# Design review: a minibinder against a Rhizobium DUF982 domain-containing protein

The target, a DUF982 domain-containing protein from an unclassified Rhizobium, or possibly one domain of it: MPIEKWQSPIKISTGNRSSETIGSPFEAVIYLTDSWPERSSVSFIEARNACRGALAGRIDPEVARAKFLAAVQAAKMQVN

The starting design, a minibinder of 92 residues: SSIEKILEKAGGFISPSQLAILREILEDEEADGVDVSEIEKYVIEILKADLSEIRSEVEEYLKENGITISQESLDTIVLNVIVAMAIIAANQ

Structure prediction before any mutation:
Amino acid sequence: MPIEKWQSPIKISTGNRSSETIGSPFEAVIYLTDSWPERSSVSFIEARNACRGALAGRIDPEVARAKFLAAVQAAKMQVN
Amino acid sequence: SSIEKILEKAGGFISPSQLAILREILEDEEADGVDVSEIEKYVIEILKADLSEIRSEVEEYLKENGITISQESLDTIVLNVIVAMAIIAANQ
Repeated sequence: MPIEKWQSPIKISTGNRSSETIGSPFEAVIYLTDSWPERSSVSFIEARNACRGALAGRIDPEVARAKFLAAVQAAKMQVN
Repeated sequence: SSIEKILEKAGGFISPSQLAILREILEDEEADGVDVSEIEKYVIEILKADLSEIRSEVEEYLKENGITISQESLDTIVLNVIVAMAIIAANQ
């Protein structure tokens, strides 16, 4: 499976103190597919496309990380 | 079109709901600049030979990491992996 990890994972909190650690484009695709609250935003679409592209070797995994982080921040999720 | 050819051939291996997911993924990849005609043979080869193994590997990964998702999401993730593998194969 094409699973490359990010140098630095992203921790996300979804209220009530639960947290998820997302450490790769593959894990980001899972989170964007199953857990994402708003799927019509530009930031969501850009993050999904970047993380999918990283799985396919078309996009630098660290570029995908930046797009995913931007989408998390735009959705007002807690990071760190 | 190349997407229609893939979907027609894949119809013997995956369900109508999975075909709809595959179409969306291929359309998105094409919009991002992927030449779908170049990956067609790899998508079909991987579906024929590796679909159940890839699904099992994704399920094992989810289980090992304590992740619970819907069956539709599982289908989407598995098909994304297959298309990604096809793109990698075409670029080797």

The site is mostly helical. One stretch of the target presents Phe26, Glu27, Val29, Ile30, Thr33 and Asp34. Another presents Arg48, Asn49, Arg52, Ala54, Leu55 and Ala56, then runs into a loop carrying Arg58. The target's N-terminal residues, Met1 to Glu4, complete the surface.

In the starting binder, acidic residues on helix 2 pair with the target's arginines. Helix 3 covers target Phe26 and Ile30, the following loop meets Asp34, and helix 4 runs from there to Ala56.

All structures and binding outcomes here are computed predictions, not measurements. Each round makes a change to the reference, meaning the best design so far, and is judged against it.

## Round 1: Ile67Leu

Binder Ile67, in the loop after helix 3, only grazes target Ile30. With leucine in its place, predicted affinity goes down, and the starting design remains the reference. Leu67 grazes Ile30 in the same way, so the contacts do not explain the loss.

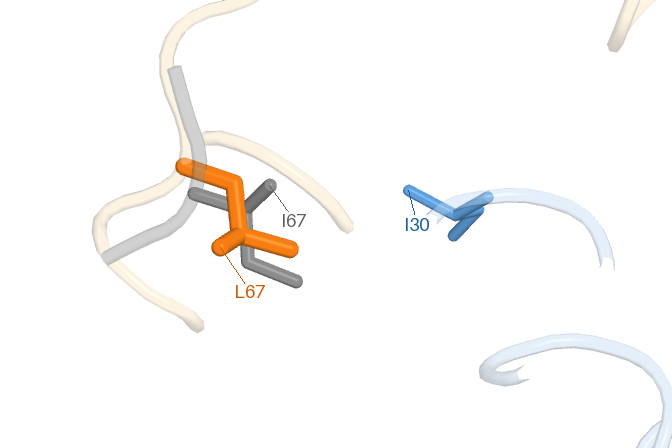
Ile67Leu beside target Ile30, with the old side chain in gray, the new one in orange and the target's residues in blue. The close-ups each come from a single predicted structure, whose polar contacts are dashed; the discussion ignores those that don't recur across predictions.

## Round 2: Ala84Ser

Binder Ala84, on helix 4, rests against target Leu55 and Ala56. Our model suggests that Ala84Ser hinders recognition of the target. Serine keeps the same neighbors, while binder Val81 loses contact with target Phe26. A hydroxyl probably suits this nonpolar spot poorly, since it must shed water without gaining a hydrogen bond to the target.

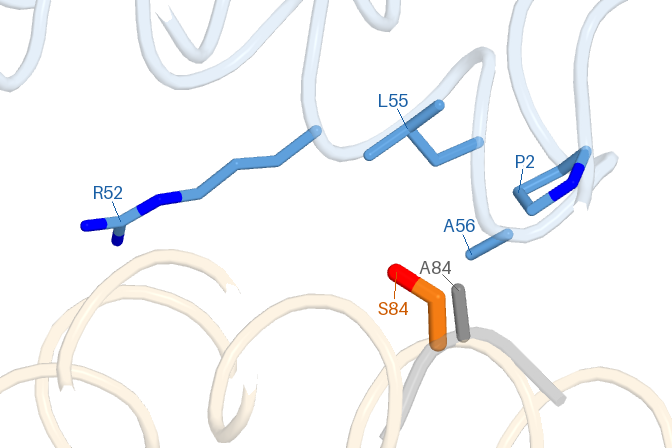
Ala84Ser with target Pro2, Arg52, Leu55 and Ala56.

## Round 3: Tyr61Asn

Binder Tyr61, on helix 3, lies across target Ile3, Phe26, Glu27 and Ile30, and hydrogen-bonds to Glu27. Tyr61Asn appears highly detrimental to predicted binding. The variant cannot be placed reliably on the target, so its contacts are unknown. A small amide is probably unable to replace the broad surface of the ring.

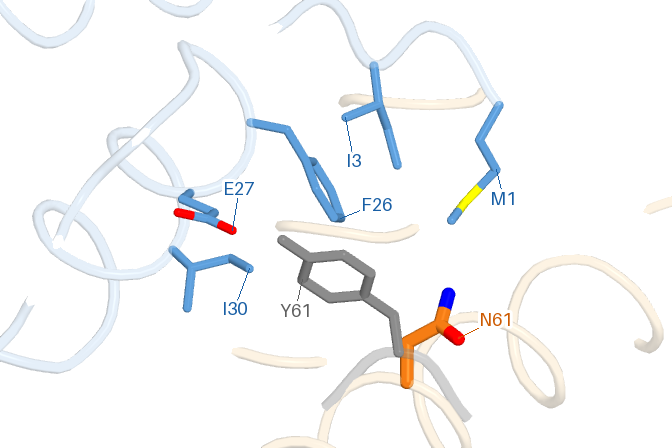
Tyr61Asn, laid onto the earlier design's pose, with target Met1, Ile3, Phe26, Glu27 and Ile30.

## Round 4: Glu24Trp

Glu24, on the binder's helix 2, has no consistent contact with the target. Glu24Trp is expected to lower affinity. The tryptophan leans on target Arg48, and binder Glu29 gains a salt bridge to target Arg52, but binder Asn80 loses its hydrogen bond to that arginine. This disturbance, or the removal of an acid near a basic patch, may outweigh the added packing.

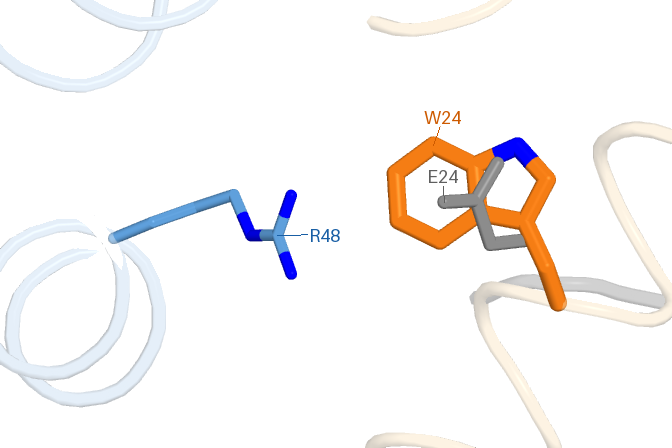
Glu24Trp beside target Arg48.

## Round 5: Ile88Arg

Binder Ile88, near the end of helix 4, touches target Ala56. The binder with Ile88Arg is predicted to outbind the reference, and the change is carried forward.

Arg88 keeps the Ala56 contact, reaches target Pro2, forms a salt bridge with Glu4 and hydrogen-bonds to the backbone of Ala54 and Leu55. Carbonyls at the end of a helix often lack partners, and arginine has the length and the donors to serve them. These additions plausibly outweigh the contact that binder Tyr61 loses with target Ile3.

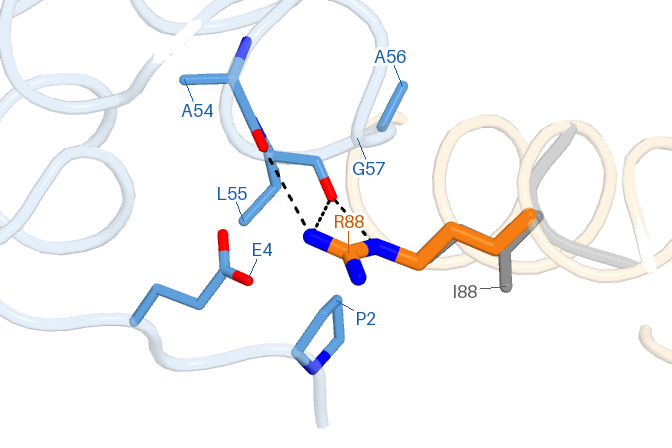
Ile88Arg with target Pro2, Glu4, Ala54, Leu55, Ala56 and Gly57.

## Round 6: Val58Gln

In the new reference, binder Val58 on helix 3 lightly brushes target Met1 and Phe26. The prediction flags Val58Gln as a drop in affinity. Glutamine brushes only Phe26. Binder Met85 gains target Met1, but packing is lost between binder Tyr61 and target Glu27, and between binder Val81 and target Phe26. A longer, polar side chain may unsettle this largely hydrophobic cluster.

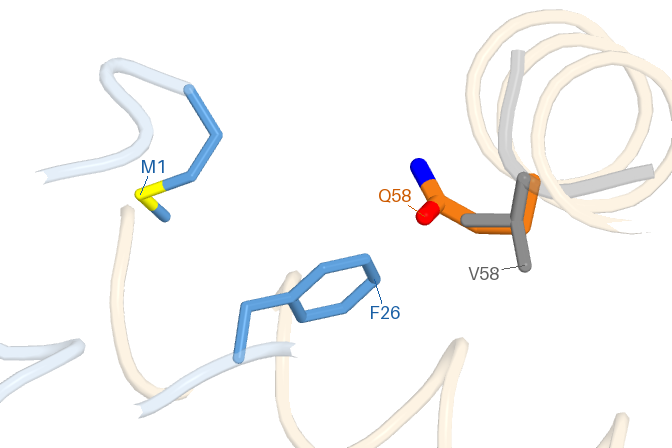
Val58Gln beside target Met1 and Phe26.

## Round 7: Val58Ile

The same binder valine, at the fringe of target Met1 and Phe26, now becomes isoleucine. Our model suggests that this has little effect on recognition, and valine stays. Ile58 sits more fully against both target residues. Keeping a branched, nonpolar side chain seems to be tolerated, though the closer contact brings no evident benefit.

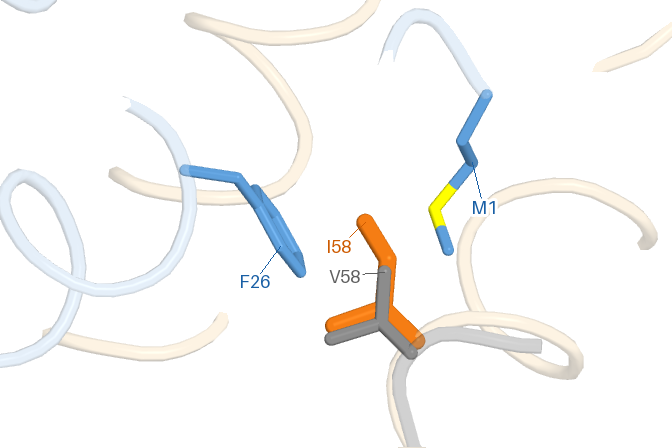
Val58Ile beside target Met1 and Phe26.

## Round 8: Arg88Ser

Binder Arg88 touches target Pro2 and Ala56, pairs with Glu4 and bonds to the backbone of Ala54 and Leu55. Arg88Ser appears severely detrimental to modelled binding. Serine retains only a faint contact with Ala56, and farther away the backbone hydrogen bond between binder Ser70 and target Asp34 disappears. Polarity alone seems insufficient at position 88, where arginine's reach and charge probably matter.

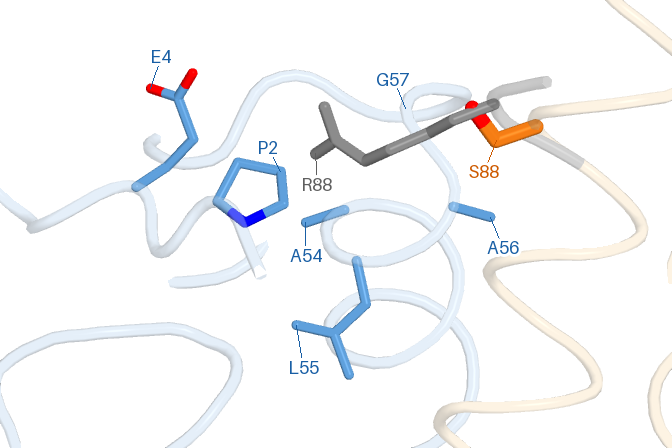
Arg88Ser with target Pro2, Glu4, Ala54, Leu55, Ala56 and Gly57.

## Round 9: Ile77Thr

Binder Ile77, on helix 4, sits against target Phe26, Ile30 and Thr33. Ile77Thr is expected to leave affinity about intact and is not adopted. Threonine keeps Phe26 and Ile30 but gives up Thr33. Target Ile30 also trades its contacts with binder Tyr61 and Leu62 for binder Ile69, which suggests that the neighbors can adjust around a smaller branched residue.

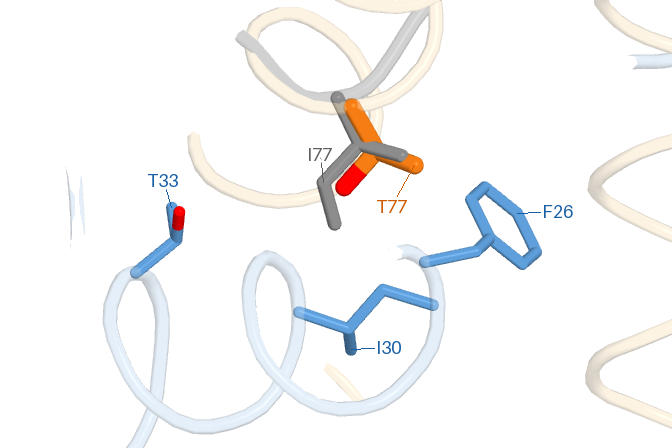
Ile77Thr with target Phe26, Ile30 and Thr33.

## Round 10: Tyr61Asn

This change returns on a reference that carries Arg88, where binder Tyr61 touches target Phe26, Glu27 and Ile30 and hydrogen-bonds to Glu27. The binder with Tyr61Asn is predicted to underperform the reference. Asn61 contacts only Phe26, and binder Ser70 loses its backbone hydrogen bond with target Asp34. The penalty is milder than in round 3, perhaps because Arg88 helps hold the complex in place.

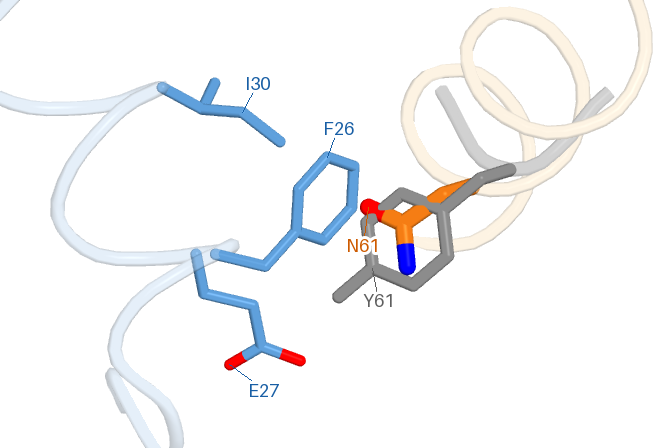
Tyr61Asn with target Phe26, Glu27 and Ile30.

## Round 11: Tyr61Phe

Phenylalanine removes just the hydroxyl through which binder Tyr61 bonds to target Glu27. Predicted affinity stays essentially flat, and tyrosine is retained. Phe61 still covers target Phe26, Glu27 and Ile30. Elsewhere, target Arg52 gains a salt bridge with binder Asp32 and loses its hydrogen bond with binder Asn80. Taken with the asparagine results, this points to the ring as the valuable part of Tyr61.

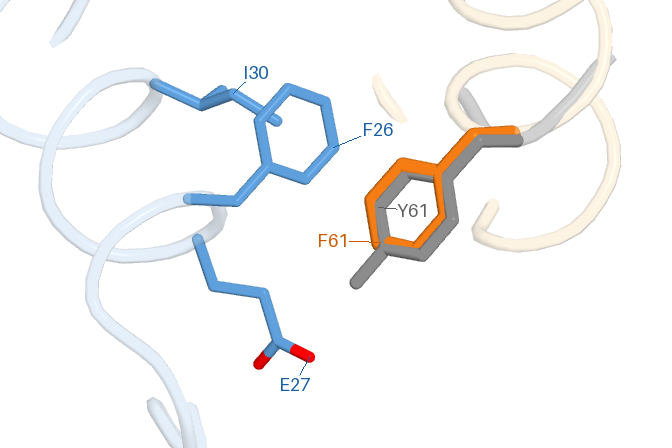
Tyr61Phe with target Phe26, Glu27 and Ile30.

## Round 12: Ile69Tyr

Binder Ile69, in the loop before helix 4, rests on target Asp34. Our model suggests that Ile69Tyr greatly hinders recognition. Tyrosine hardly meets Asp34, and contacts shift across the interface: binder Tyr61 loses its hydrogen bond to target Glu27, while binder Glu24 gains a salt bridge to target Arg48. The loop may be unable to house a bulky ring without displacing its surroundings.

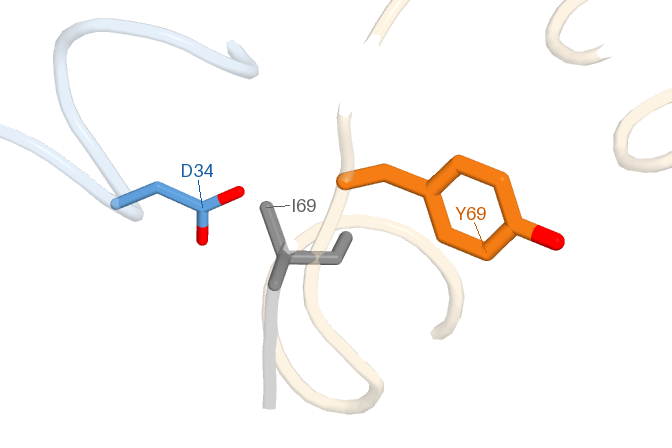
Ile69Tyr beside target Asp34.

## Round 13: Asn80Asp

Binder Asn80, midway along helix 4, hydrogen-bonds to target Arg52. Asn80Asp appears beneficial to predicted binding, and it joins Arg88 in the reference.

Asp80 lies against Arg52 and forms a salt bridge with it. Aspartate is nearly the same shape as asparagine, so the likely gain is a complementary charge with no added bulk. Nearby packing also adjusts: binder Val58 settles onto target Met1, and binder Tyr61 regains target Ile3 while leaving Ile30.

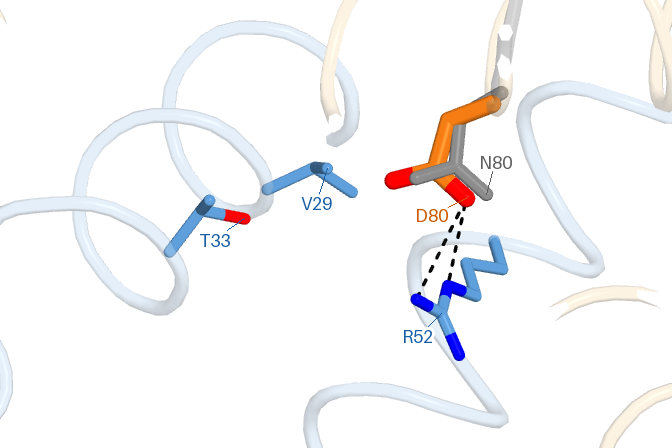
Asn80Asp with target Val29, Thr33 and Arg52.

## Round 14: Val58Met

Binder Val58 now sits against target Met1 and Phe26. Val58Met is expected to lower affinity for the target. Methionine keeps only Phe26, binder Glu57 loses target Met1, and binder Tyr61 loses its packing with target Ile3 and Glu27. Since glutamine also fares worse and isoleucine is tolerated, this position seems to prefer a compact, branched shape, and hydrophobicity alone is not enough.

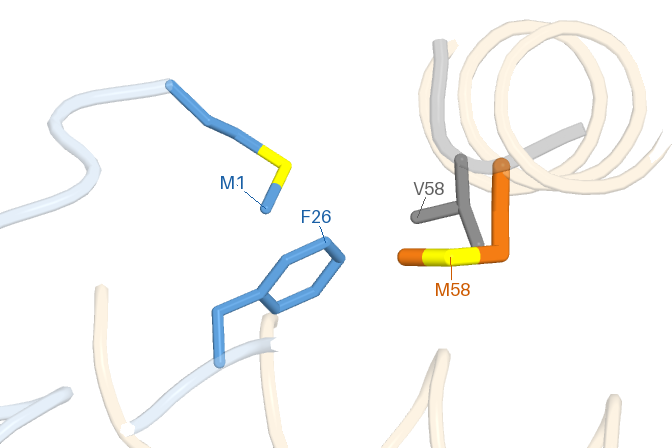
Val58Met beside target Met1 and Phe26.

## Round 15: Asp32Ser

Binder Asp32, on helix 2, touches target Arg58 and forms a salt bridge with it. The binder with Asp32Ser is predicted to roughly match the reference, which stays as it is. Serine hydrogen-bonds to target Asn49 instead. The new bond may offset the loss, and target Arg58 still has binder Glu29 as a partner.

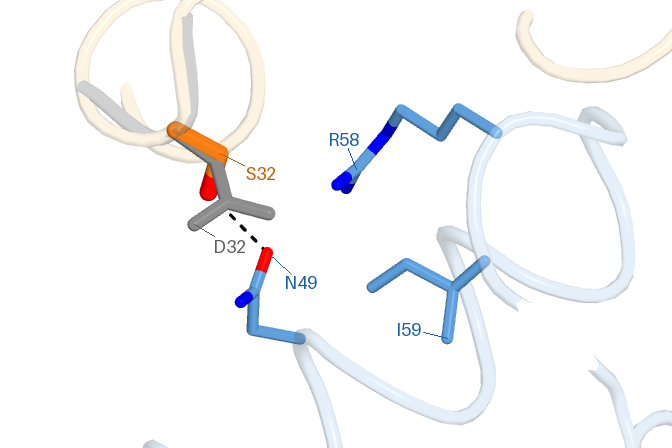
Asp32Ser with target Asn49, Arg58 and Ile59.

## Round 16: Thr76Glu

Binder Thr76, on helix 4, contacts target Thr33. Computed affinity is about level with Thr76Glu, so threonine remains. Glutamate keeps Thr33 and adds salt bridges to target Arg39 and Arg52, while binder Ile77 loses target Val29. Arg52 already pairs with binder Asp28 and Asp80, so another acid may barely repay the cost of shedding water and fixing a flexible side chain.

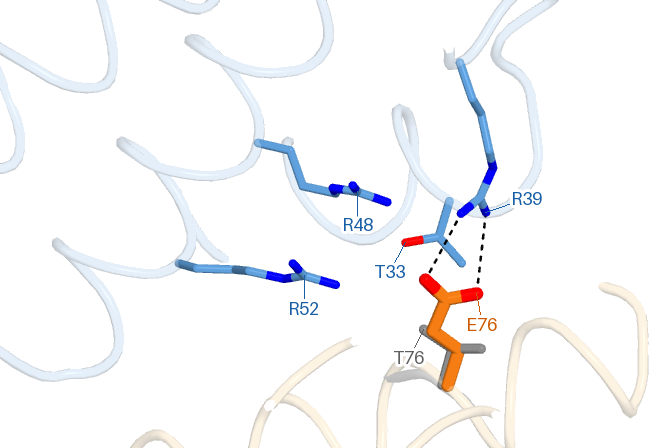
Thr76Glu with target Thr33, Arg39, Arg48 and Arg52.

## Round 17: Leu62Tyr

Binder Leu62, on helix 3, lies against target Ile30. Our model suggests that Leu62Tyr strongly impairs recognition of the target. Tyrosine still meets Ile30, but binder Val58 and Tyr61 part from target Met1 and Ile3, respectively. The larger ring may push helix 3 away from the target's N-terminus.

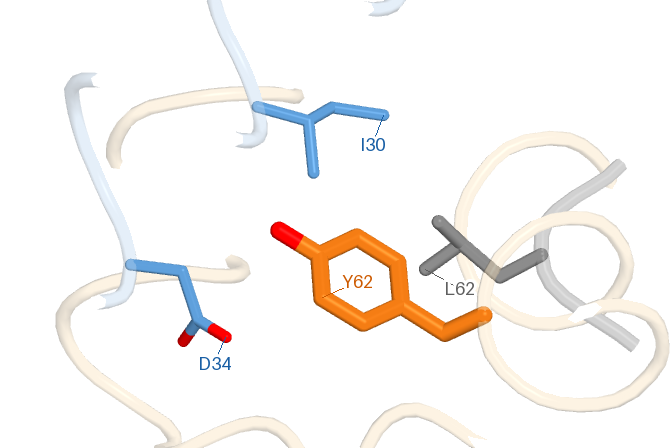
Leu62Tyr beside target Ile30 and Asp34.

## Round 18: Ala84Met

Binder Ala84, still against target Leu55 and Ala56, becomes methionine. The change appears detrimental to modelled binding. Met84 keeps those neighbors, but packing is lost a helical turn to either side, between binder Asp80 and target Arg52 and between binder Arg88 and target Pro2. With serine also unfavorable, the position probably needs to be both small and nonpolar.

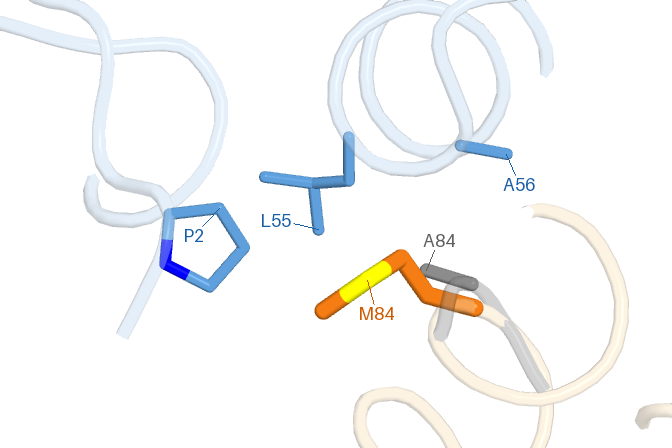
Ala84Met with target Pro2, Leu55 and Ala56.

## The final design: Ile88Arg and Asn80Asp

The best design overall: SSIEKILEKAGGFISPSQLAILREILEDEEADGVDVSEIEKYVIEILKADLSEIRSEVEEYLKENGITISQESLDTIVLDVIVAMAIRAANQ

It carries Ile88Arg and Asn80Asp and is predicted to bind far better than the starting design, with a confidently modelled interface. Binder Arg88 keeps its hydrogen bonds to the backbone of target Ala54 and Leu55. Its salt bridge with target Glu4 is absent from this structure, so that pairing is the less certain part of its contribution.

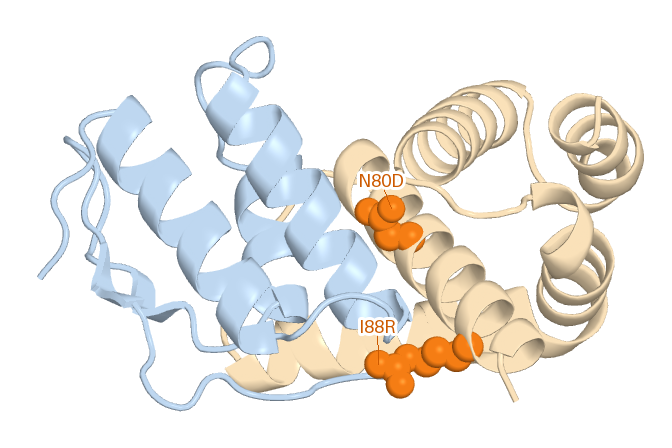
The whole final complex, with the target in pale blue, the binder in pale orange and the changed side chains, Asp80 and Arg88, as orange spheres.

## What this target wants from a binder

On helix 4, the predictions favor aspartate at position 80 facing target Arg52, alanine at 84 against target Leu55 and Ala56, and arginine at 88 reaching the backbone of target Ala54 and Leu55. Over the hydrophobic patch around target Phe26 and Ile30, they favor valine or isoleucine at binder position 58, tyrosine or phenylalanine at 61, and leucine at 62. In the binder's loop, isoleucine is preferred at 67 and 69 over the replacements tried.

Binder Asp28 and Glu29 complement the target's arginines, though neither is tested directly. Serine at 32, glutamate at 76 and threonine at 77 are each tolerated without predicted gain.

The predictions argue against short polar residues at binder positions 61, 84 and 88, long side chains at 58 and 84, and bulky aromatics at 24, 62 and 69. Added contacts alone do not reliably improve predicted affinity. The favored changes give an existing interface position a better chemical match to the target groups within its reach.